The target is a methyltransferase from Eubacteriales, possibly just one domain of it.

Target sequence: MDKVLVEIQVPAINEVYDAFIPVDVQLGQVTELVGRLVEKLSDGNFRFSNTTVLCNAETGNIYDINIVVEELKIKNGSRFILI

Starting binder: SEALNRRASELIKQFKERLQRLIALLNEKERARRRGRSAEVLARIAEILAQINEVLAEMEEIKRQLAETMQAIIAIGGEPPEEGRNPYRGYLNQ

Structure prediction before any mutation:
């Protein structure tokens, strides 16, 4: 299996989504994929942009976009904030 | 220049401070949600949501100012802080 199931909090629209993210891509690609997915699922209430960030919900760490997801030890149930 | 890089670093610090406040508010909202659905609890959640929206607006302004500062650094031939170099991913990556 090449994906992990994670929780994406989107505070701007007070929504939480579950998403499968691939482990073999860079986190910048994940941010774009998740951002565009949330934009679609929210009917445009959330807008993906070049300043959109994905953050760890427990620590507030903002991940280096050049790191591959697999290297970050992200696991099923990991929680993130999309802003 | 040194002044522009100092400003970019300060904006990154400000964004990180707001992010910690946002996380605290999100945690407070979850605690309030678990208290039930009384009118008192729902009013508290509405107050927390208003504070969250205010922090998010501040964070959006910081993002805008950081993007402008990074572009100014690039325009004078400088090299912006490593944390802020990706134009497609917020300038706040570690």
């Amino acid at each position: 299996m090449d994906k992990v199931l994670v929780e994406i909090q989107v505070p701007a629209i007070n929504e939480v989504y579950d998403a499968f993210i691939p482990v073999d891509v860079q986190l910048g690609q994940v941010t774009e994929l998740v951002g565009r997915l949330v934009e679609k699922l929210s009917d445009g209430n959330f807008r993906f942009s070049n300043t959109t960030v994905l953050c760890n919900a427990e620590t507030g760490n903002i991940y280096d976009i050049n790191i591959v997801v697999e290297e970050l030890k992200i696991k099923n149930g990991s929680r993130f904030i999309l802003i | 220049s040194e002044a522009l890089n100092r400003r970019a670093s300060e904006l990154i610090k400000q964004f990180k401070e707001r992010l910690q406040r946002l996380i605290a508010l999100l945690n407070e909202k979850e605690r309030a949600r678990r208290r039930g659905r009384s009118a008192e609890v729902l009013a508290r959640i509405a107050e927390i949501l208003a504070q969250i929206n205010e922090v998010l607006a501040e964070m959006e302004e910081i993002k805008r100012q950081l993007a402008e500062t990074m572009q100014a650094i690039i325009a004078i031939g400088g090299e912006p802080p490593e944390e802020g170099r990706n134009p497609y991913r917020g300038y706040l990556n570690q």

All structures and binding effects here are model predictions, so experiments could show something different.

## Design 1: positions 87 and 88

The substitutions are P to L at position 87, in the binder's third helix, and Y to P at position 88, in the following loop. Both old residues graze target N50, and Y88 also brushes target S49.

According to the prediction, the pair makes the binder better at holding the target, so this becomes the running best. L87 rests against target V53 and I62, while P88 only skims target N50 and T51. Covering that hydrophobic patch probably helps, though neither substitution is tested alone.

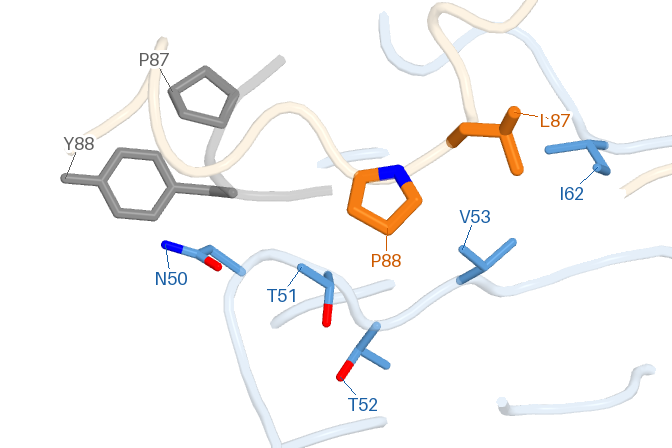
P87L and Y88P near target N50, T51, V53 and I62, with the old binder overlaid on the new pose, old side chains gray, new ones orange and target residues blue. Here and below, any dashes link polar atoms that lie close in one sampled model; some don't hold up in repeat predictions, and the text doesn't count them.

## Design 2: position 82

Next is E to Q at position 82, in the third helix, where the glutamate has no lasting contact with the target.

On this prediction, the substitution would make binding stronger, and it carries forward. Q82 makes no lasting contact either. Binder F15 picks up target V53, but binder N86 and L87 lose contacts. The contacts don't explain the gain; removing a negative charge may matter.

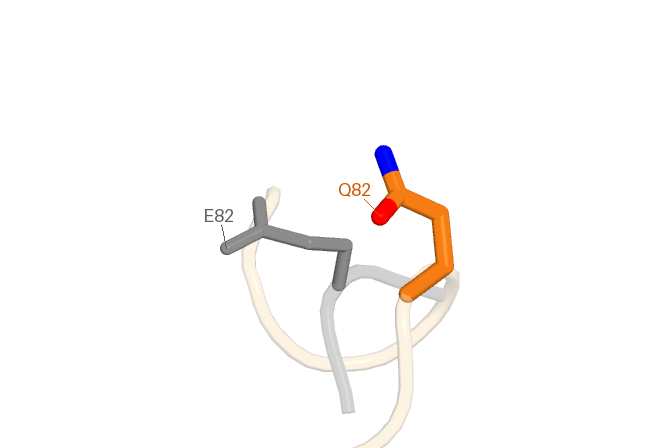
E82Q, with no target residue near enough to draw.

## Design 3: positions 87, 88 and 92

This design has L to I at position 87, P back to Y at position 88, and L to D at position 92. In the running best, L87 just brushes target I62 and I65, P88 lies against target V53 and I65, and L92 is off the interface.

Relative to the running best, the set makes a better predicted binder, and all three carry forward. I87 settles onto target V53 and I62, Y88 covers target N50 and T51, and D92 grazes target N50. Binder N86 and R89 gain hydrogen bonds to the target backbone. The whole segment seems better seated, with no single substitution to credit.

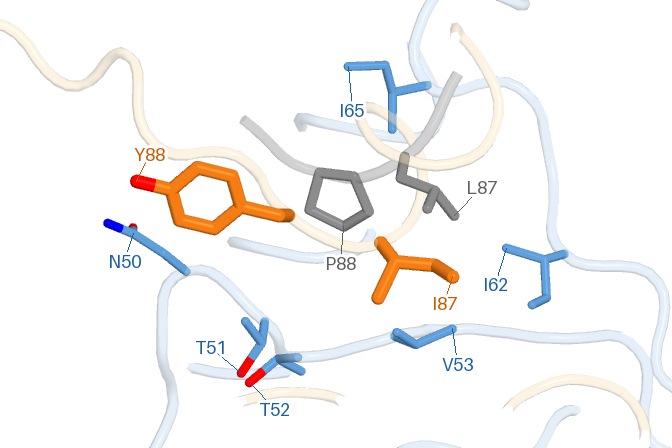
L87I and P88Y beside target N50, T51, V53 and I62.

## Design 4: position 26

Here the substitution is L to F at position 26, in the first helix. The leucine sits against target P11 and I81.

According to the prediction, the F26 variant binds the target worse than the running best. The ring keeps target P11 but trades I81 for the polar Q9. Leucine probably fits between the hydrophobic residues better than a flat ring does.

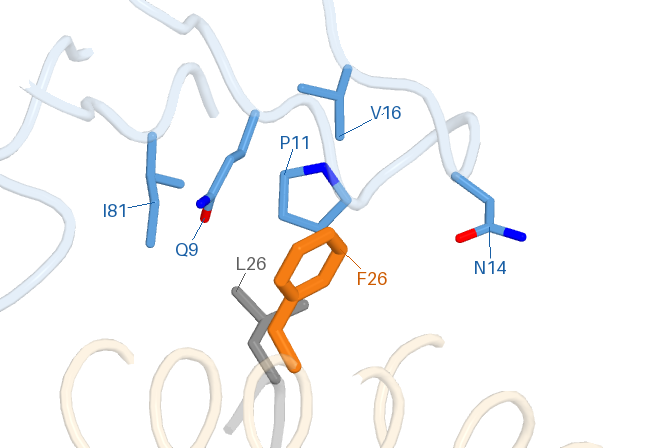
L26F with target Q9, P11 and I81.

## Design 5: positions 86 and 89

The substitutions are N to S at position 86 and R to V at position 89. N86 touches target D64 and hydrogen bonds to the backbone of target I65. R89, in the loop, hydrogen bonds to the backbone of target S49, N50 and T52.

Adding these to the binder should make binding much weaker. S86 makes only glancing contacts, V89 leans on target I65, and binder F15 and I87 both lose target V53. The shorter side chains give up the hydrogen bonds that likely hold this segment in place.

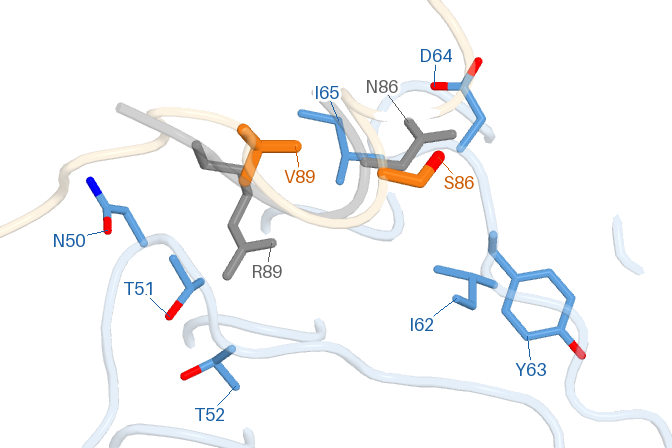
N86S and R89V near target N50, T52, D64 and I65.

## Design 6: positions 82, 84 and 92

This one has Q to E at position 82, G to L at position 84, and D to L at position 92. Q82 now lightly touches target D64, I65 and N66, G84 is off the interface, and D92 grazes target N50.

Think of the set as a predicted downgrade to binding. Neither leucine engages the target, and E82 puts a negative charge near target D64. Repulsion there would also fit design 2, although the other substitutions may contribute.

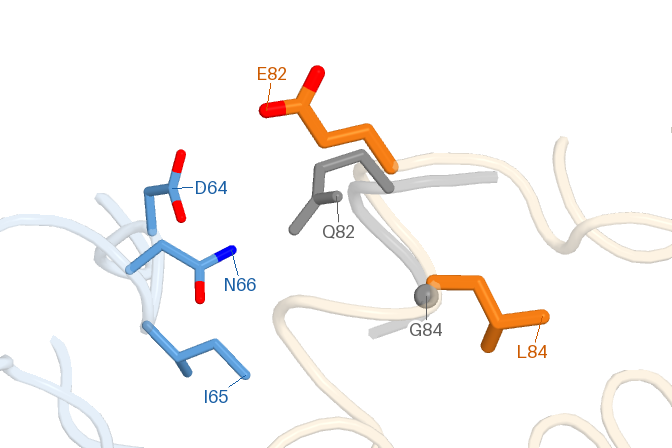
Q82E and G84L near target D64, I65 and N66.

## Design 7: positions 29, 66 and 76

The substitutions are K to L at position 29, L to I at position 66, and I to V at position 76. K29, in the first helix, hydrogen bonds to target N14; the others, in the second helix, don't engage the target.

According to the prediction, they leave the binder about as good at holding the target, so the running best stays. None of the new residues makes a lasting contact. Binder R33 takes over the bond to target N14, and binder E30 forms a salt bridge with target R79, which may compensate.

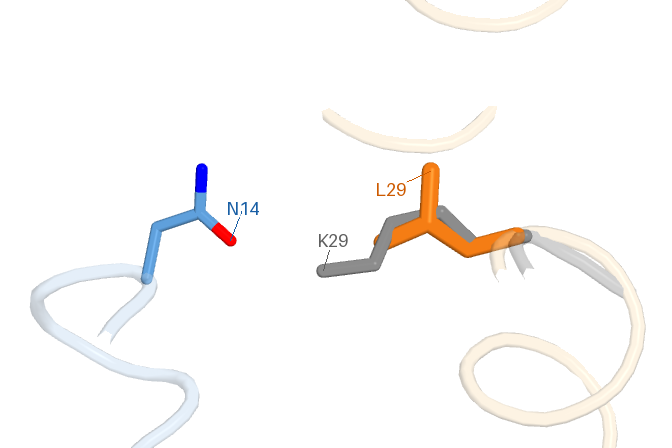
K29L beside target N14.

## Design 8: positions 19 and 67

Next come L to Y at position 19, in the first helix, and A to L at position 67, in the second. L19 nestles against target C55, G60 and I62, while A67 brushes target T51.

On this prediction, the pair would make binding far weaker. Y19 reaches target I83 and hydrogen bonds to the backbone of target N56, but gives up I62. L67 makes no lasting contact. Binder Q20 loses its bond to the backbone of target T59, and binder F15 and I87 lose target V53. Tyrosine may be too bulky here, displacing its neighbours.

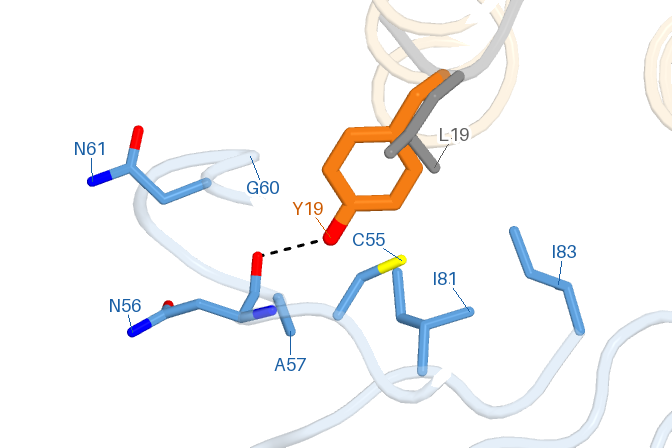
L19Y among target C55, N56, G60 and I83.

## Design 9: positions 5, 71 and 92

This design has N to M at position 5, Q to E at position 71, and D to E at position 92. Only D92 meets the target, and just faintly, at N50.

Relative to the running best, the result is a roughly equivalent predicted binder, and it isn't kept. The new residues stay off the interface, which probably explains the indifference. Binder R89 loses its bond to target S49 at no evident cost.

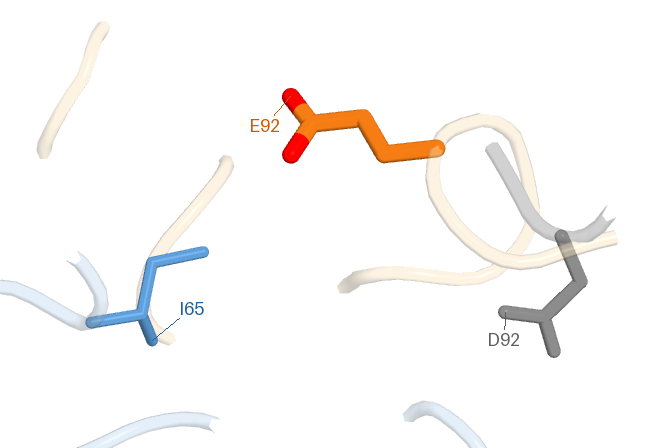
D92E with target I65, the old binder overlaid on the new pose.

## Design 10: positions 19 and 87

The substitutions are L to E at position 19 and I to Q at position 87. L19 covers target C55, G60 and I62, and I87 covers target V53 and I62.

According to the prediction, this variant binds the target far worse than the running best. Its placement is too uncertain to read contacts from. Presumably a charge and an amide are costly to bury against this hydrophobic surface, but their effects can't be separated.

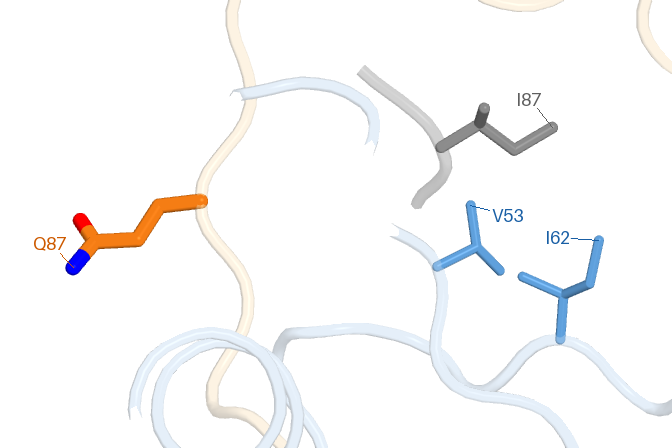
I87Q near target V53 and I62, with the variant overlaid on the earlier design's pose.

## Design 11: positions 15, 49 and 59

Here we have F to W at position 15, L to Q at position 49, and M to F at position 59. F15, in the first helix, lies across target V53, I62 and I83. In the second helix, L49 skims target N14 and M59 skims target I83.

Adding all three should make binding much weaker, by the prediction. W15 keeps the same partners, F59 presses against target I83, and Q49 is out of contact. Binder L19 loses target I62. The larger rings may crowd each other around target I83, though the contacts offer little explanation for so large a drop.

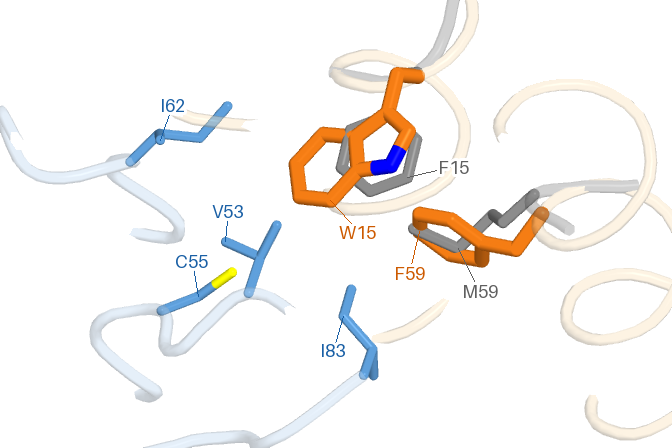
F15W and M59F around target V53, I62 and I83.

## Design 12: position 87

The only substitution is I to R at position 87, where isoleucine rests on target V53 and I62.

Think of it as a major downgrade to predicted binding. R87 leaves that patch and merely grazes target N50, while binder N86 loses target D64 and I65. Since this substitution stands alone, it is the clearest hint that position 87 needs a hydrophobic side chain.

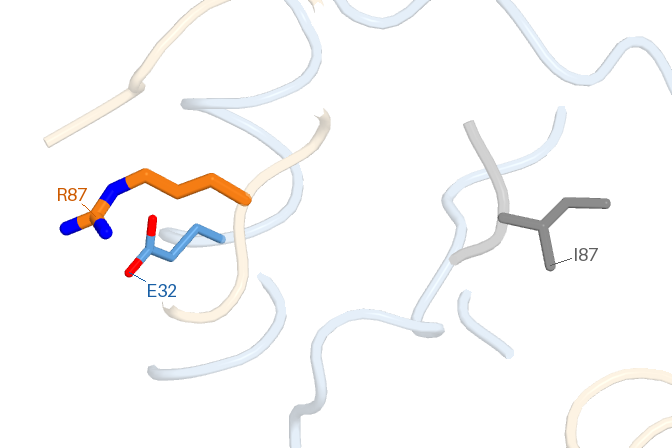
I87R with target E32, the old binder overlaid on the new pose.

## Design 13: positions 85 and 89

This design has R to E at position 85 and R to K at position 89. R85, in the third helix, brushes target I65; R89 bonds to the backbone of target S49, N50 and T52.

According to the prediction, the pair makes the binder little better or worse at holding the target, and it isn't kept. E85 is just as peripheral. K89 preserves hydrogen bonds to target N50 and T52 and adds contact with target I65. Another long, positively charged donor can apparently do arginine's job.

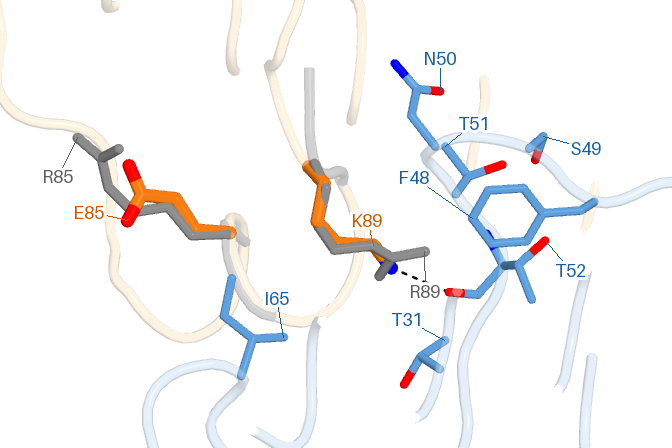
R85E and R89K near target N50, T52 and I65.

## Design 14: position 52

The substitution is I to F at position 52, in the second helix, where isoleucine only just reaches target P11.

On this prediction, it would make binding weaker. F52 makes fuller contact with target P11, but binder L26 loses its own. The ring seems to displace a well-placed neighbour.

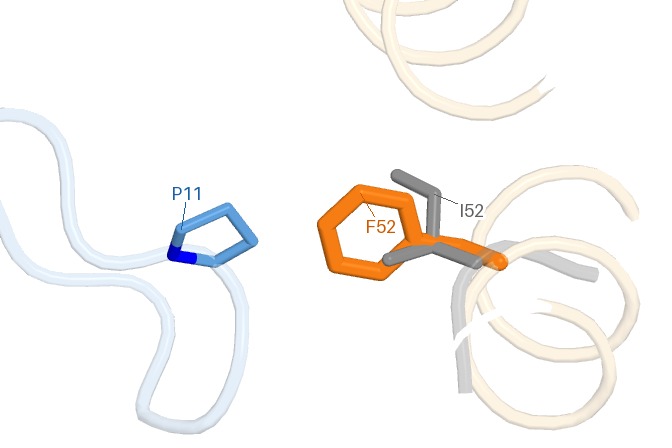
I52F beside target P11.

## Design 15: position 16

Next is K to I at position 16, in the first helix. The lysine lightly touches target I62.

Relative to the running best, this makes a more or less equivalent predicted binder, so nothing changes. I16 touches target I62 just as lightly, and is probably too far out on the rim for hydrophobicity to pay.

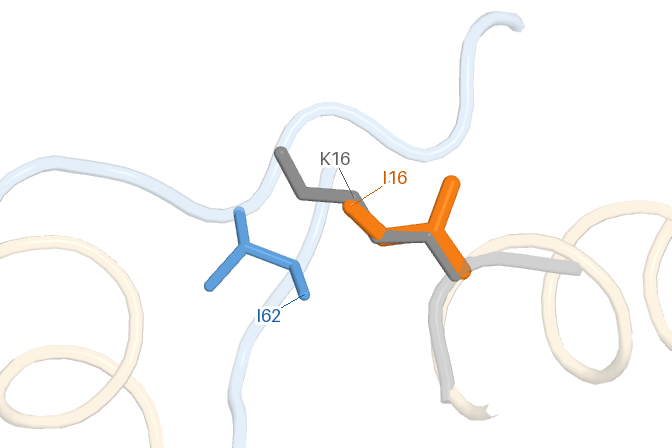
K16I beside target I62.

## Design 16: positions 63, 89 and 90

The substitutions are K to N at position 63, R to L at position 89, and G to V at position 90. K63, in the second helix, hydrogen bonds to the backbone of target T51 and I83. R89 bonds along target S49, N50 and T52, and G90 grazes target N50.

According to the prediction, this variant binds the target far worse than the running best. N63 keeps target T51 but loses I83. L89 retains the backbone-to-backbone bond with target N50 but drops S49 and T52, and V90 is out of contact. Lost hydrogen bonds are a plausible cause, and valine may also strain the loop.

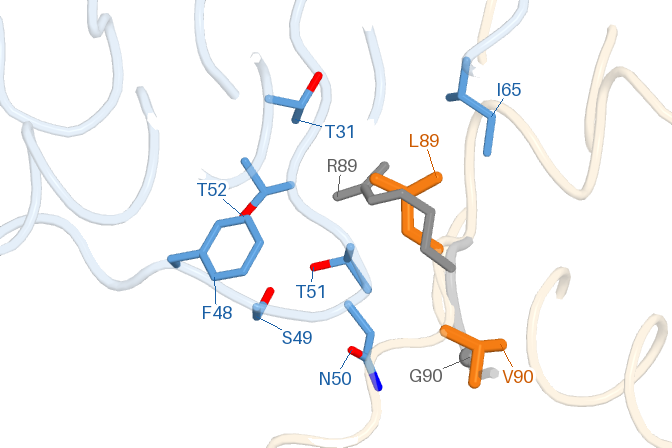
R89L and G90V near target S49, N50, T52 and I65.

## Design 17: positions 54, 88 and 89

This one has E to D at position 54, Y to F at position 88, and R to I at position 89. E54 is off the interface, Y88 covers target N50 and T51, and R89 makes its usual bonds to the target backbone.

Adding these is expected to make binding much weaker. D54 stays out of contact, F88 shifts to target T51 and V53, and I89 turns to target T31 and F48. Binder I87 loses target V53. The new hydrophobic contacts apparently can't replace the loop's hydrogen bonds.

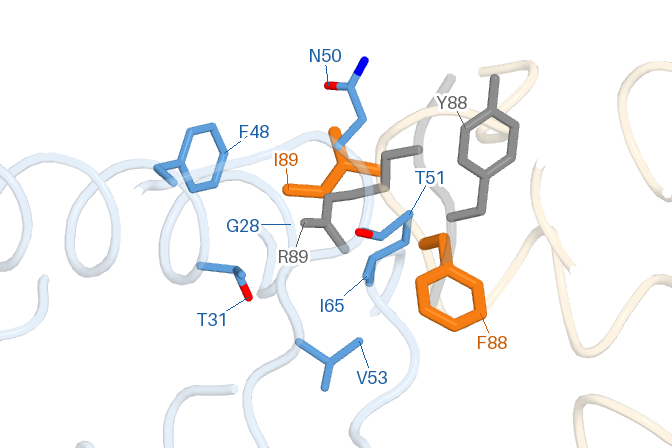
Y88F and R89I near target T31, F48, T51 and V53.

## Design 18: positions 22 and 29

The substitutions, both in the first helix, are L to I at position 22 and K to Q at position 29. L22 sits on target P11, and K29 hydrogen bonds to target N14.

Think of the pair as roughly neutral for predicted binding; it isn't kept. I22 only brushes target P11 and I83, and Q29 skims target N14. Binder L49 closes in on target N14, and binder L56 and M59 on target I83, perhaps offsetting the losses.

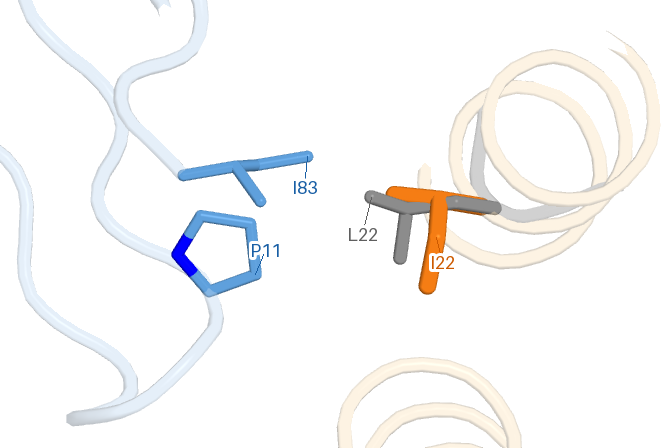
L22I near target P11 and I83.

## Design 19: positions 29, 87 and 89

This design has K to L at position 29, I to F at position 87, and R to I at position 89. K29 bonds to target N14, I87 rests on target V53 and I62, and R89 bonds along target S49, N50 and T52.

According to the prediction, the set makes the binder worse at holding the target. L29 grazes target N14, and F87 keeps target I62 but loses V53. I89 contacts target T31 and F48 and holds on to N50, without bonding to S49 or T52. Since L29 is tolerated in design 7, positions 87 and 89 are the likelier causes.

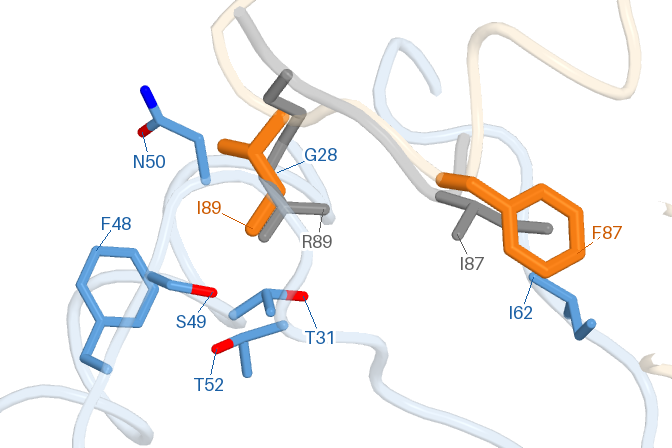
I87F and R89I near target T31, F48, N50 and I62.

## What the predictions favor

The overall best is design 3, with a confidently modelled interface and far better predicted binding than the start. Its net substitutions are E to Q at position 82, P to I at position 87, and L to D at position 92.

Final binder: SEALNRRASELIKQFKERLQRLIALLNEKERARRRGRSAEVLARIAEILAQINEVLAEMEEIKRQLAETMQAIIAIGGEPPQEGRNIYRGYDNQ

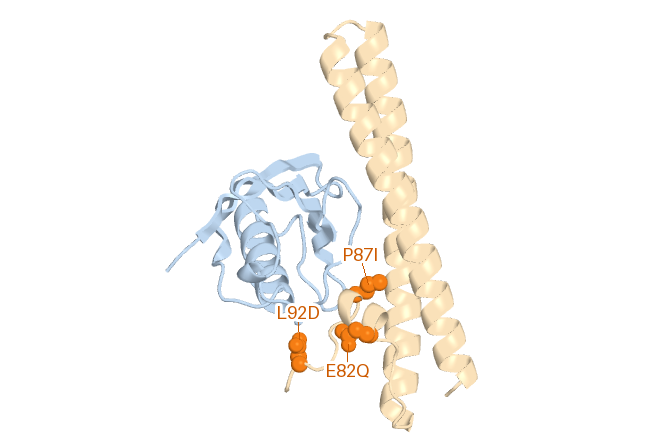
The final complex, with the target pale blue, the binder pale orange, and side chains that differ from the start as orange spheres.

The predictions favor snug hydrophobic side chains on the target patch formed by V53, C55, I62 and I83, supplied by binder F15, L19 and I87. Binder L22, I23, L26 and L56 extend that cover over target P11, A12 and I81. Designs with larger aromatics at binder positions 15, 19, 26, 52 or 87 fare worse, and those with polar or charged residues at 19 or 87 far worse, though many carry other substitutions too.

Around that core, the predictions favor hydrogen bond donors that reach the target backbone: binder Q20 to target T59, K63 to target T51 and I83, N86 to target I65, and arginine or lysine at 89 to the target's N50 loop, with binder Y88 alongside. Every design with a hydrophobic residue at 89 loses ground, although none isolates it. Binder positions 16 and 29 look tolerant, while position 82 is better left without a negative charge, probably because target D64 is close.